User: What surface of this Lentilactobacillus senioris reductase does the nanobody cover?

Target: MLYQYRKDYEKVTMGLLSLIDSLDNMDLVEQQLNWYVENDDHHLWLYRDPNNNWTGLVGTEERQGQLLIHQIICTPGEHKQNTYNQMLNELNEAYPKLKIVASLANRRICLEWENQLRE

Starting nanobody: QVQLQESGGGLVQAGGSLRLSCAGSGRTSSIDIVAWFRQAPGKEREFVSSIKLDDGSTVYRDSVKGRFTIARDNAANAVYLQMNSLKPEDTAVYYCAAEDFREFKEYWGQGTQVTVSS

A model of the two together, with the target as the first chain:
């Protein structure tokens, strides 16, 4: 289940952001968090699995009728695409008037999600 | 702030090879992914291949797997696309694209023409 970022989630959010290889120090992690928090069109979501563990993060930007997926990550494990699909399903339901659009980095994940929607 | 320049396009017979290069200039230190796209006349731009610069992982469009190879050249601040066993359907303008990880800005090159004659 997705939860919108709140200040009291800061520690776990920075932990999840640190899973992103290009954010290889805490200054970069903090800058990335600030990028999401300092603009109302930027959104950060945390994913809580059925065991109540924080296992995922998705970062988005709202642009001109689109919801652009800048980051989508989950903790190491099996069947990561199933977790990505769940997060994207919940975003799609939360923003029914916005079209989900992939960044360069997340194109494959989003394409597989779109294919799953066709069943 | 980042400029991308493609090179290496041209005319080649079916079954031939070409090597495209994407050279970056400007503030490239925050670029973490480079991708190749292509656009044939009257068609939408389509993904070809990508490489993540942090871990070297690659993705390929299914129709080019085993024929095309994307790789980085850190010394030249460049990414190249080796295209082997070219087919007439590979004919397109090929574009290099990059994304920065700080602000998620996308940068695009001007494109290079690849023409595969039958």
């Amino acid at each position: 289940m997705l939860y919108q970022y709140r200040k009291d989630y800061e520690k776990v959010t920075m932990g999840l952001l640190s899973l992103i290889d290009s954010l290889d120090n805490m200054d970069l992690v903090e800058q990335q968090l600030n990028w999401y928090v300092e603009n109302d069109d930027h959104h950060l979501w945390l994913y809580r699995d059925p065991n109540n563990n924080w296992t995922g993060l998705v970062g988005t930007e709202e642009r001109q009728g689109q919801l652009l997926i800048h980051q989508i990550i989950c903790t190491p494990g099996e069947h990561k695409q199933n977790t990505y699909n769940q997060m994207l399903n919940e975003l799609n339901e939360a923003y029914p008037k916005l079209k989900i659009v992939a960044s360069l980095a997340n194109r494959r994940i989003c394409l597989e999600w779109e294919n799953q929607l066709r069943e | 702030q980042v400029q991308l320049q493609e090179s290496g396009g041209g005319l080649v017979q079916a079954g031939g090879s070409l090597r495209l290069s994407c050279a970056g200039s400007g503030r490239t230190s925050s670029i973490d992914i480079v991708a190749w796209f292509r656009q044939a006349p009257g068609k939408e731009r389509e993904f070809v291949s990508s490489i993540k610069l942090d871990d070297g992982s690659t993705v390929y469009r299914d129709s080019v797997k085993g024929r095309f190879t994307i790789a980085r050249d850190n010394a030249a601040n460049a990414v190249y696309l080796q295209m082997n066993s070219l087919k007439p359907e590979d004919t397109a303008v090929y574009y290099c694209a990059a994304e920065d990880f700080r602000e998620f800005k996308e940068y695009w090159g001007q494109g290079t023409q690849v023409t595969v004659s039958s």

Reply: It covers a target loop around D21, S22 and L23, a helix bearing L28, Q31, Q32 and W35, the strand residues H70 and Q71, and a stretch from L104 to R108. Numbering runs sequentially along each chain, without an antibody scheme. All structures and binding effects here are computed, not measured.

User: What happens with D54->N and D55->E in CDR2, plus F104->Y in CDR3?

Reply: This variant ranks far worse. In the parent sequence, both aspartates lie near the target's like-charged D21, and binder F104 rests against target Q32, W35, H70 and Q71. The variant has no reliable pose, and no single substitution can be blamed. The parent sequence stays.

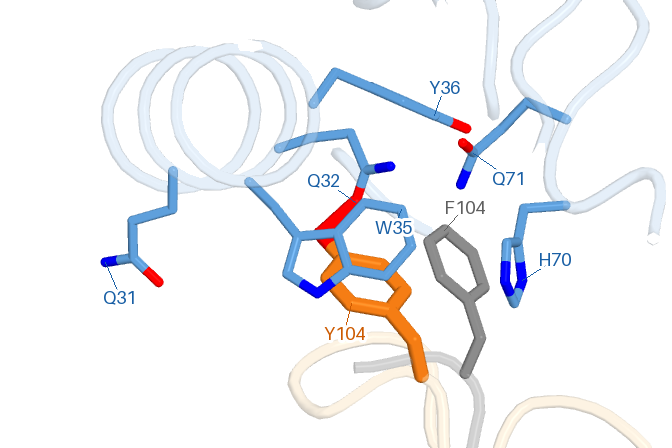
F104->Y beside target Q32, W35, H70 and Q71, with the old side chain gray, the new one orange and target residues blue. Dashes in these pictures mark polar contacts in a single prediction; a bond that most other predictions lack is treated as absent in the text.

User: What about F101->H, in CDR3?

Reply: Predicted binding is greatly reduced. Binder F101 lies against target S22, L23 and L28, and its backbone hydrogen-bonds to Q32. Histidine is smaller and more polar, so it probably suits the two leucines poorly, though the variant's placement is too uncertain to tell. F101 is retained.

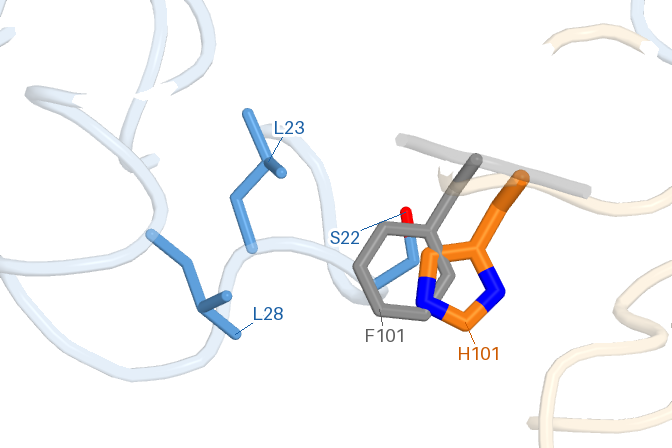
F101->H with target S22, L23 and L28.

User: And F104->I?

Reply: Predicted affinity decreases sharply, and no dependable pose emerges. Isoleucine is hydrophobic too, but it is shorter and branches next to the backbone. It may be unable to span the target surface from W35 to Q71 as the ring does, so F104 stays.

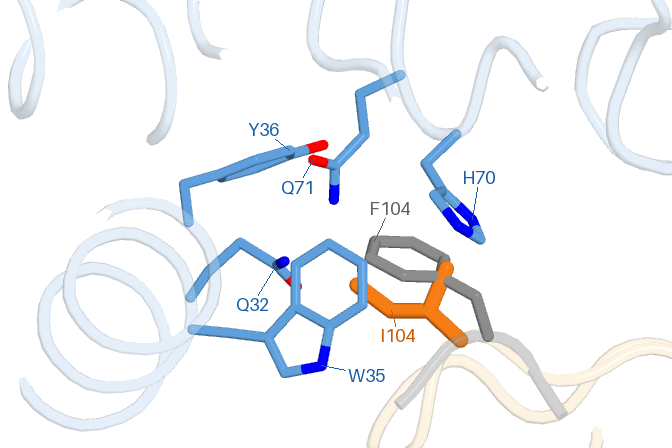
F104->I beside target Q32, W35, H70 and Q71.

User: How does F104->M fare?

Reply: Predicted binding is essentially unchanged. Methionine keeps the contacts with target Q32, W35, H70 and Q71, suggesting that a long, flexible side chain can stand in for the ring. Elsewhere, binder A35 and E99 gain contacts around target L104, while binder I33 loses target A105. The parent sequence is kept.

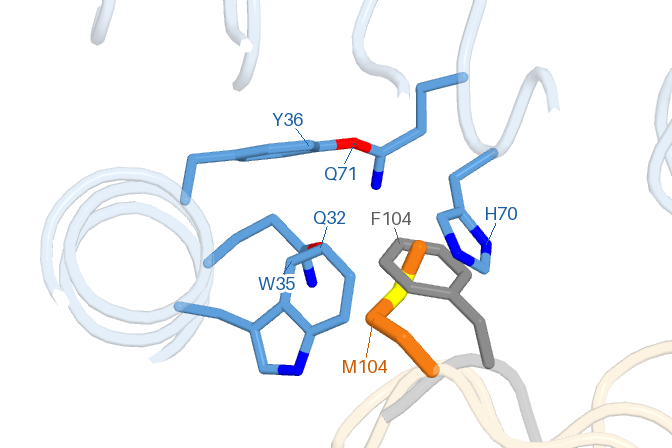
F104->M among target Q32, W35, Y36, H70 and Q71.

User: What does D54->Y do in CDR2?

Reply: The variant ranks better. Binder D54 hydrogen-bonds to the backbone of target S22 but holds a negative charge beside target D21. Tyrosine gives up that bond and lies against D21 with a neutral ring. Relief of charge repulsion plausibly outweighs the lost bond. Y54 enters the parent sequence.

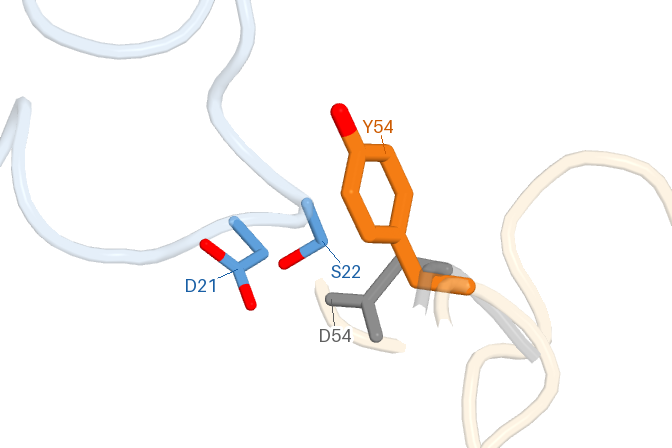
D54->Y with target D21 and S22.

User: And I33->W, in CDR1?

Reply: Predicted affinity decreases. Tryptophan touches target L104 and A105, just as isoleucine does. Binder A35 also reaches target L104, and binder K52 forms a salt bridge with target D21, so the contacts do not explain the decline. The double ring may be too bulky here. I33 stays.

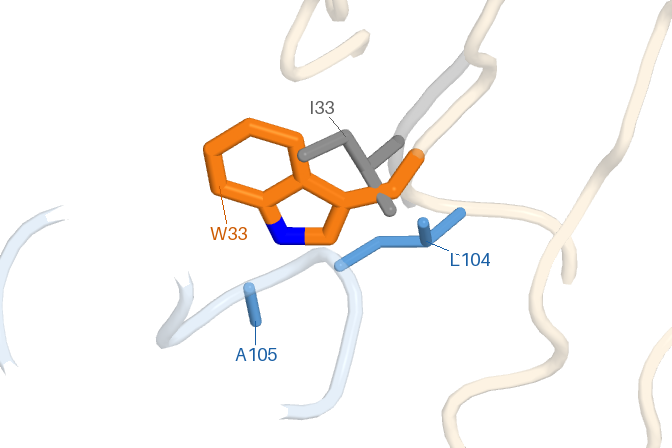
I33->W beside target L104 and A105.

User: How about A98->L, at the base of CDR3?

Reply: It ranks worse and is dropped. Binder A98 only grazes target L104, and leucine does no more. The contacts offer no explanation, although a larger side chain could disturb the loop's own packing.

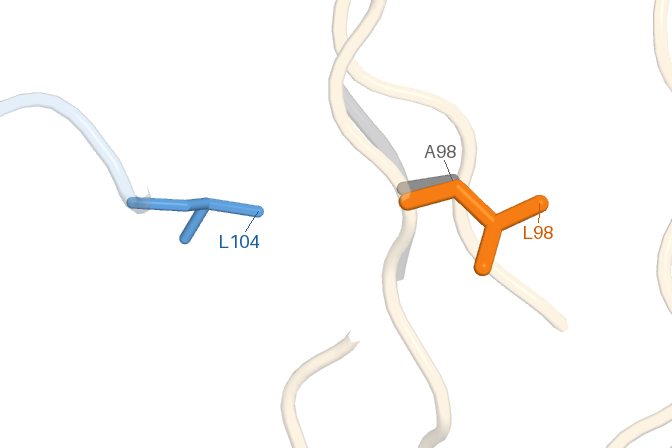
A98->L near target L104.

User: What if Y54->K, A97->Y and F104->L come together?

Reply: Predicted binding is severely reduced. In the parent sequence, binder Y54 meets target D21, A97 skims target L104, and F104 covers the site around target W35. Lysine could in principle pair with D21, but the variant cannot be placed reliably, and the three effects cannot be separated. None is carried forward.

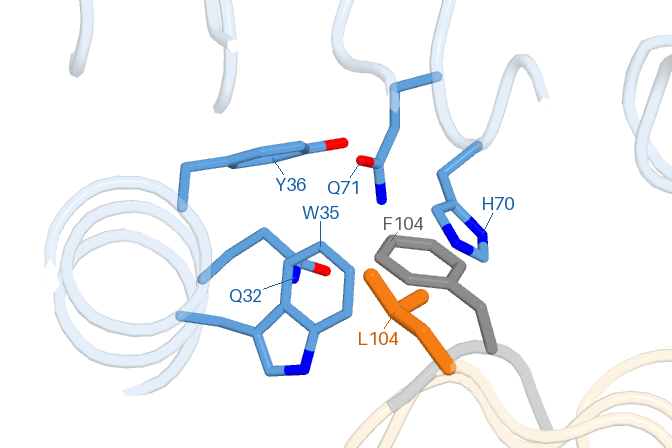
F104->L with target Q32, W35, H70 and Q71.

User: And Y54->D with E103->F and F104->V?

Reply: This combination ranks far worse and is set aside. It restores the less favored aspartate near target D21, puts a ring where binder E103 only brushes target W35, and shortens the side chain at binder position 104. With no trustworthy pose, the share of each is unknown.

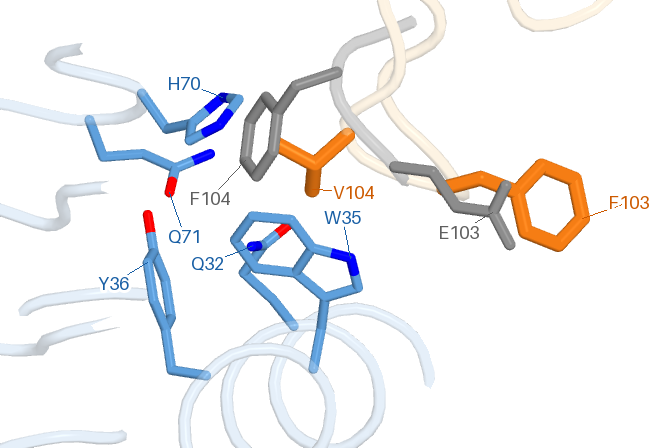
F104->V and E103->F beside target Q32, W35, H70 and Q71.

User: What comes of I33->Y?

Reply: It ranks about level with the parent sequence, which stays. Tyrosine keeps the contacts with target L104 and A105. Binder E99 gains a hydrogen bond to the A105 backbone and binder E106 reaches target L104, but binder V59 leaves target R108. These shifts may offset one another.

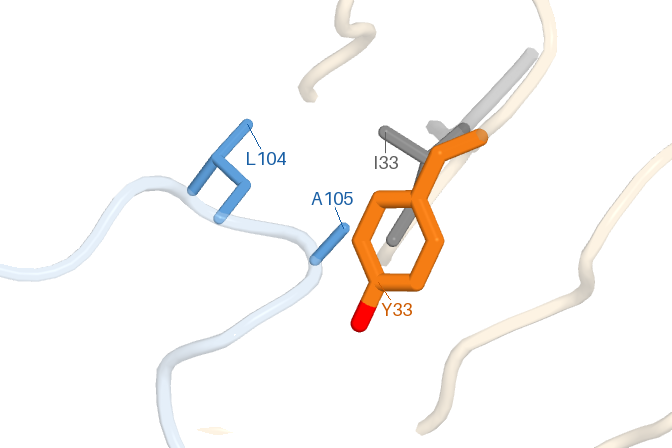
I33->Y with target L104 and A105.

User: What about D32->G, E99->R and F101->S together?

Reply: Predicted affinity decreases steeply. In the parent sequence, binder D32 lightly touches target S22, E99 lies against target L104, and F101 covers target S22, L23 and L28. The variant has no credible pose. Losing the ring is a plausible cause, but so is the charge reversal or the more flexible glycine. All three are discarded.

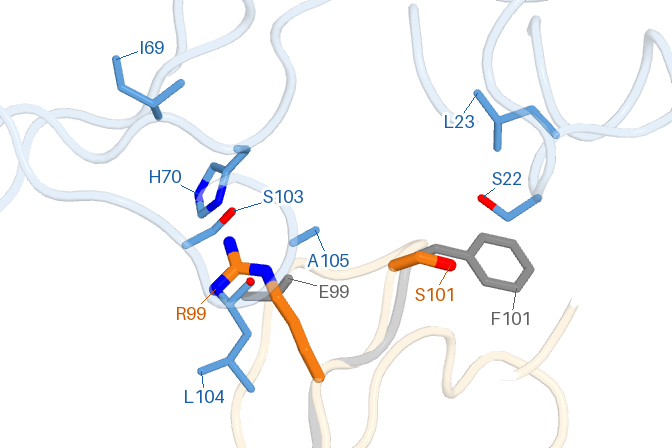
E99->R and F101->S, laid onto the earlier design's pose, with target S22, L23, H70, L104 and A105.

User: And I33->N?

Reply: Predicted binding is reduced, so I33 remains. Asparagine keeps target A105 but loses target L104, probably because a small polar amide is a poor partner for leucine. Binder A35 gains contact with L104 and binder E99 hydrogen-bonds to the A105 backbone, apparently without making up the loss.

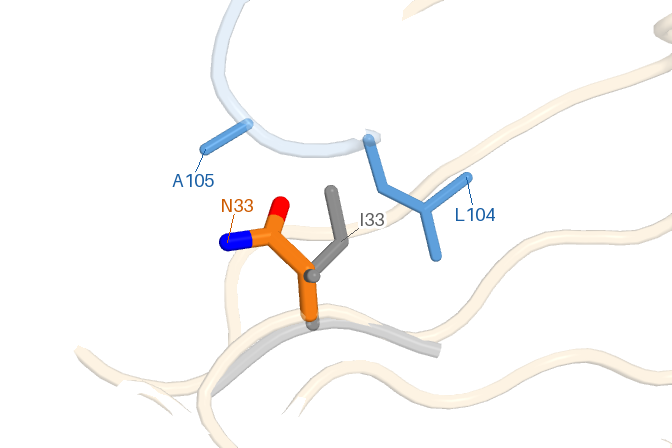
I33->N near target L104 and A105.

User: What does F104->G do?

Reply: The variant ranks far worse, and its placement is uncertain. Glycine removes the whole side chain that meets target Q32, W35, H70 and Q71, and it may also loosen CDR3. The parent sequence keeps F104.

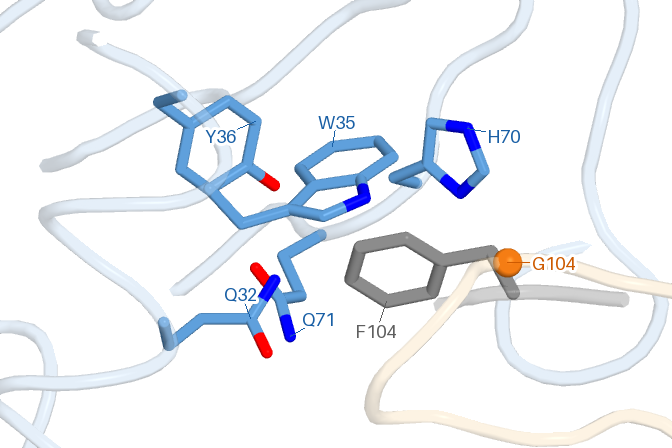
F104->G with target Q32, W35, H70 and Q71.

User: And F104->L on its own?

Reply: Predicted affinity decreases, though less than with isoleucine or glycine. Leucine holds target Q32, W35 and H70 but loses Q71, while binder F101 loses target L28. Reach and shape seem to matter here, since phenylalanine and methionine both extend to Q71. Again F104 stays.

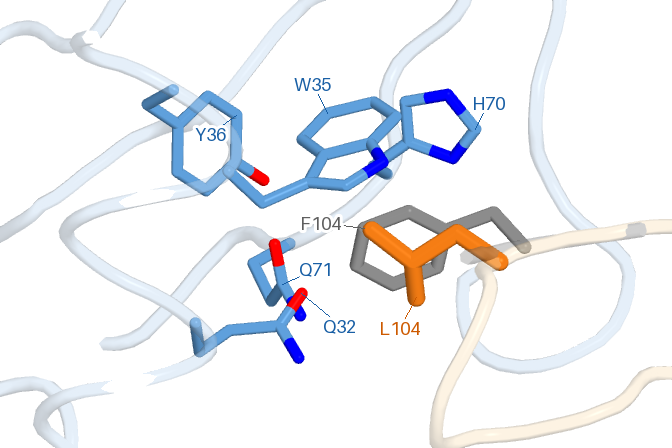
F104->L among target Q32, W35, Y36, H70 and Q71.

User: How does I33->F fare?

Reply: Predicted binding is improved, and F33 joins Y54 in the parent sequence. The ring keeps the contacts with target L104 and A105, while binder Y54 gains target D24 and binder E106 gains target L104. A nonpolar ring of moderate size may fit best, given that tyrosine brings no advantage and both tryptophan and asparagine rank worse than isoleucine.

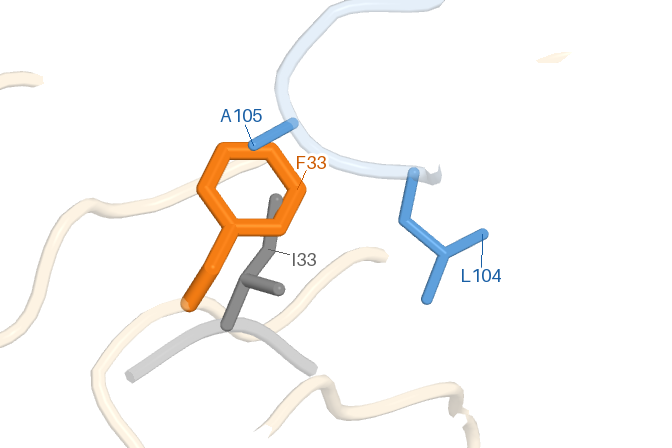
I33->F beside target L104 and A105.

User: What happens with D32->H, D55->V and E103->N?

Reply: Predicted affinity increases, and all three pass into the parent sequence. Binder H32 still touches target S22, without the aspartate's hydrogen bond. V55 rests against target D21 in place of a like charge, and N103, like the glutamate, hardly meets target W35. Binder Y54 trades target D24 for S22. Removing three negative charges may help near this acidic loop, but no substitution can be credited alone.

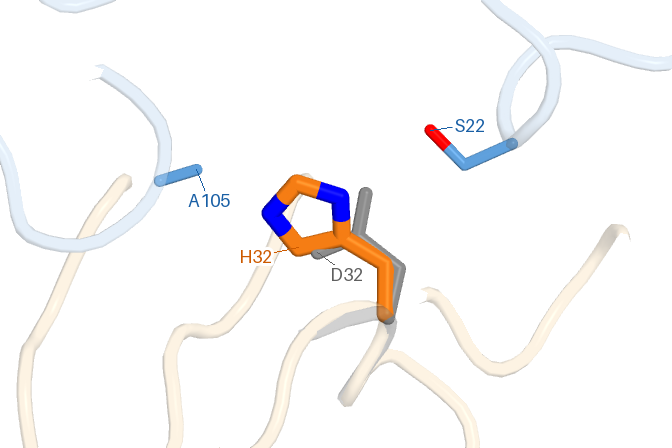
D32->H with target S22 and A105.

User: And F101->I, R102->K and F104->V?

Reply: The variant ranks far worse and is not kept. Binder I101 only skims the target, losing L28 and the backbone hydrogen bond to Q32. K102 lacks arginine's hydrogen bond to target Q31. V104 touches target H70 and S103, whereas F104 in this parent sequence spans Q32, W35, Y36, H70 and Q71. Binder H32 gains a hydrogen bond to target S22, but F37 loses target R107 and Y54 loses target D21. The smaller side chains together probably leave CDR3 poorly seated.

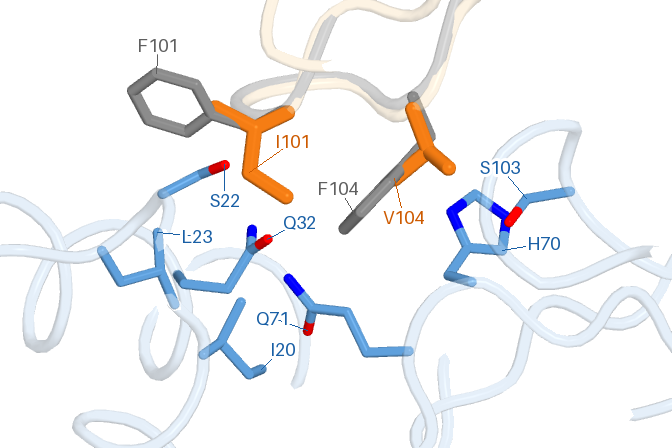
F104->V and F101->I with target S22, L23, Q32, H70, Q71 and S103.

User: Which design is best overall?

Reply: The one carrying D32->H, I33->F, D54->Y, D55->V and E103->N. It ranks far better than the starting nanobody, and its predicted interface is moderately confident.

Final nanobody: QVQLQESGGGLVQAGGSLRLSCAGSGRTSSIHFVAWFRQAPGKEREFVSSIKLYVGSTVYRDSVKGRFTIARDNAANAVYLQMNSLKPEDTAVYYCAAEDFRNFKEYWGQGTQVTVSS

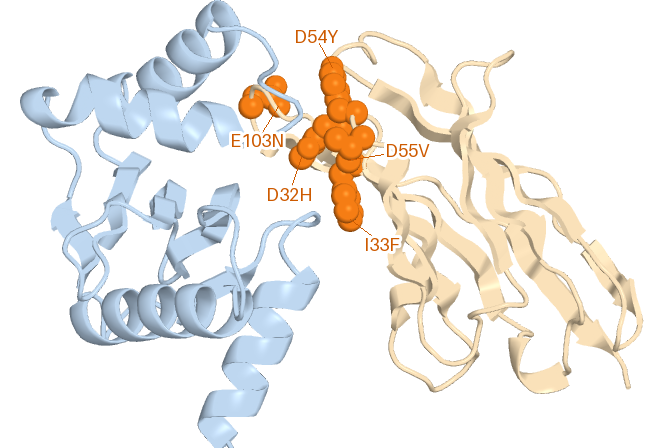
The whole final complex, with the target pale blue, the binder pale orange and side chains that differ from the start as orange spheres.

User: So what does this target want from a binder?

Reply: The predictions favor two large hydrophobic side chains in CDR3. Binder F101 covers target S22, L23 and L28, and histidine is a poor replacement. Binder F104 spans the site from target W35 to Q71, where methionine also serves but leucine, isoleucine and glycine fall short. Between them, R102 hydrogen-bonds to target Q31, though it is never tested alone.

At target L104 and A105, the predictions favor phenylalanine at binder position 33 over bulkier or more polar choices. Binder F37 and E106 also meet that leucine, and E99 hydrogen-bonds to the target backbone there. Alanine is preferred to leucine at binder position 98.

Near target D21 and S22, they favor neutral side chains: Y54 on its own evidence, and H32 and V55 as part of a group with N103. The designs to avoid, by these predictions, put negative charge beside target D21 or shorten the reach of the two CDR3 phenylalanines.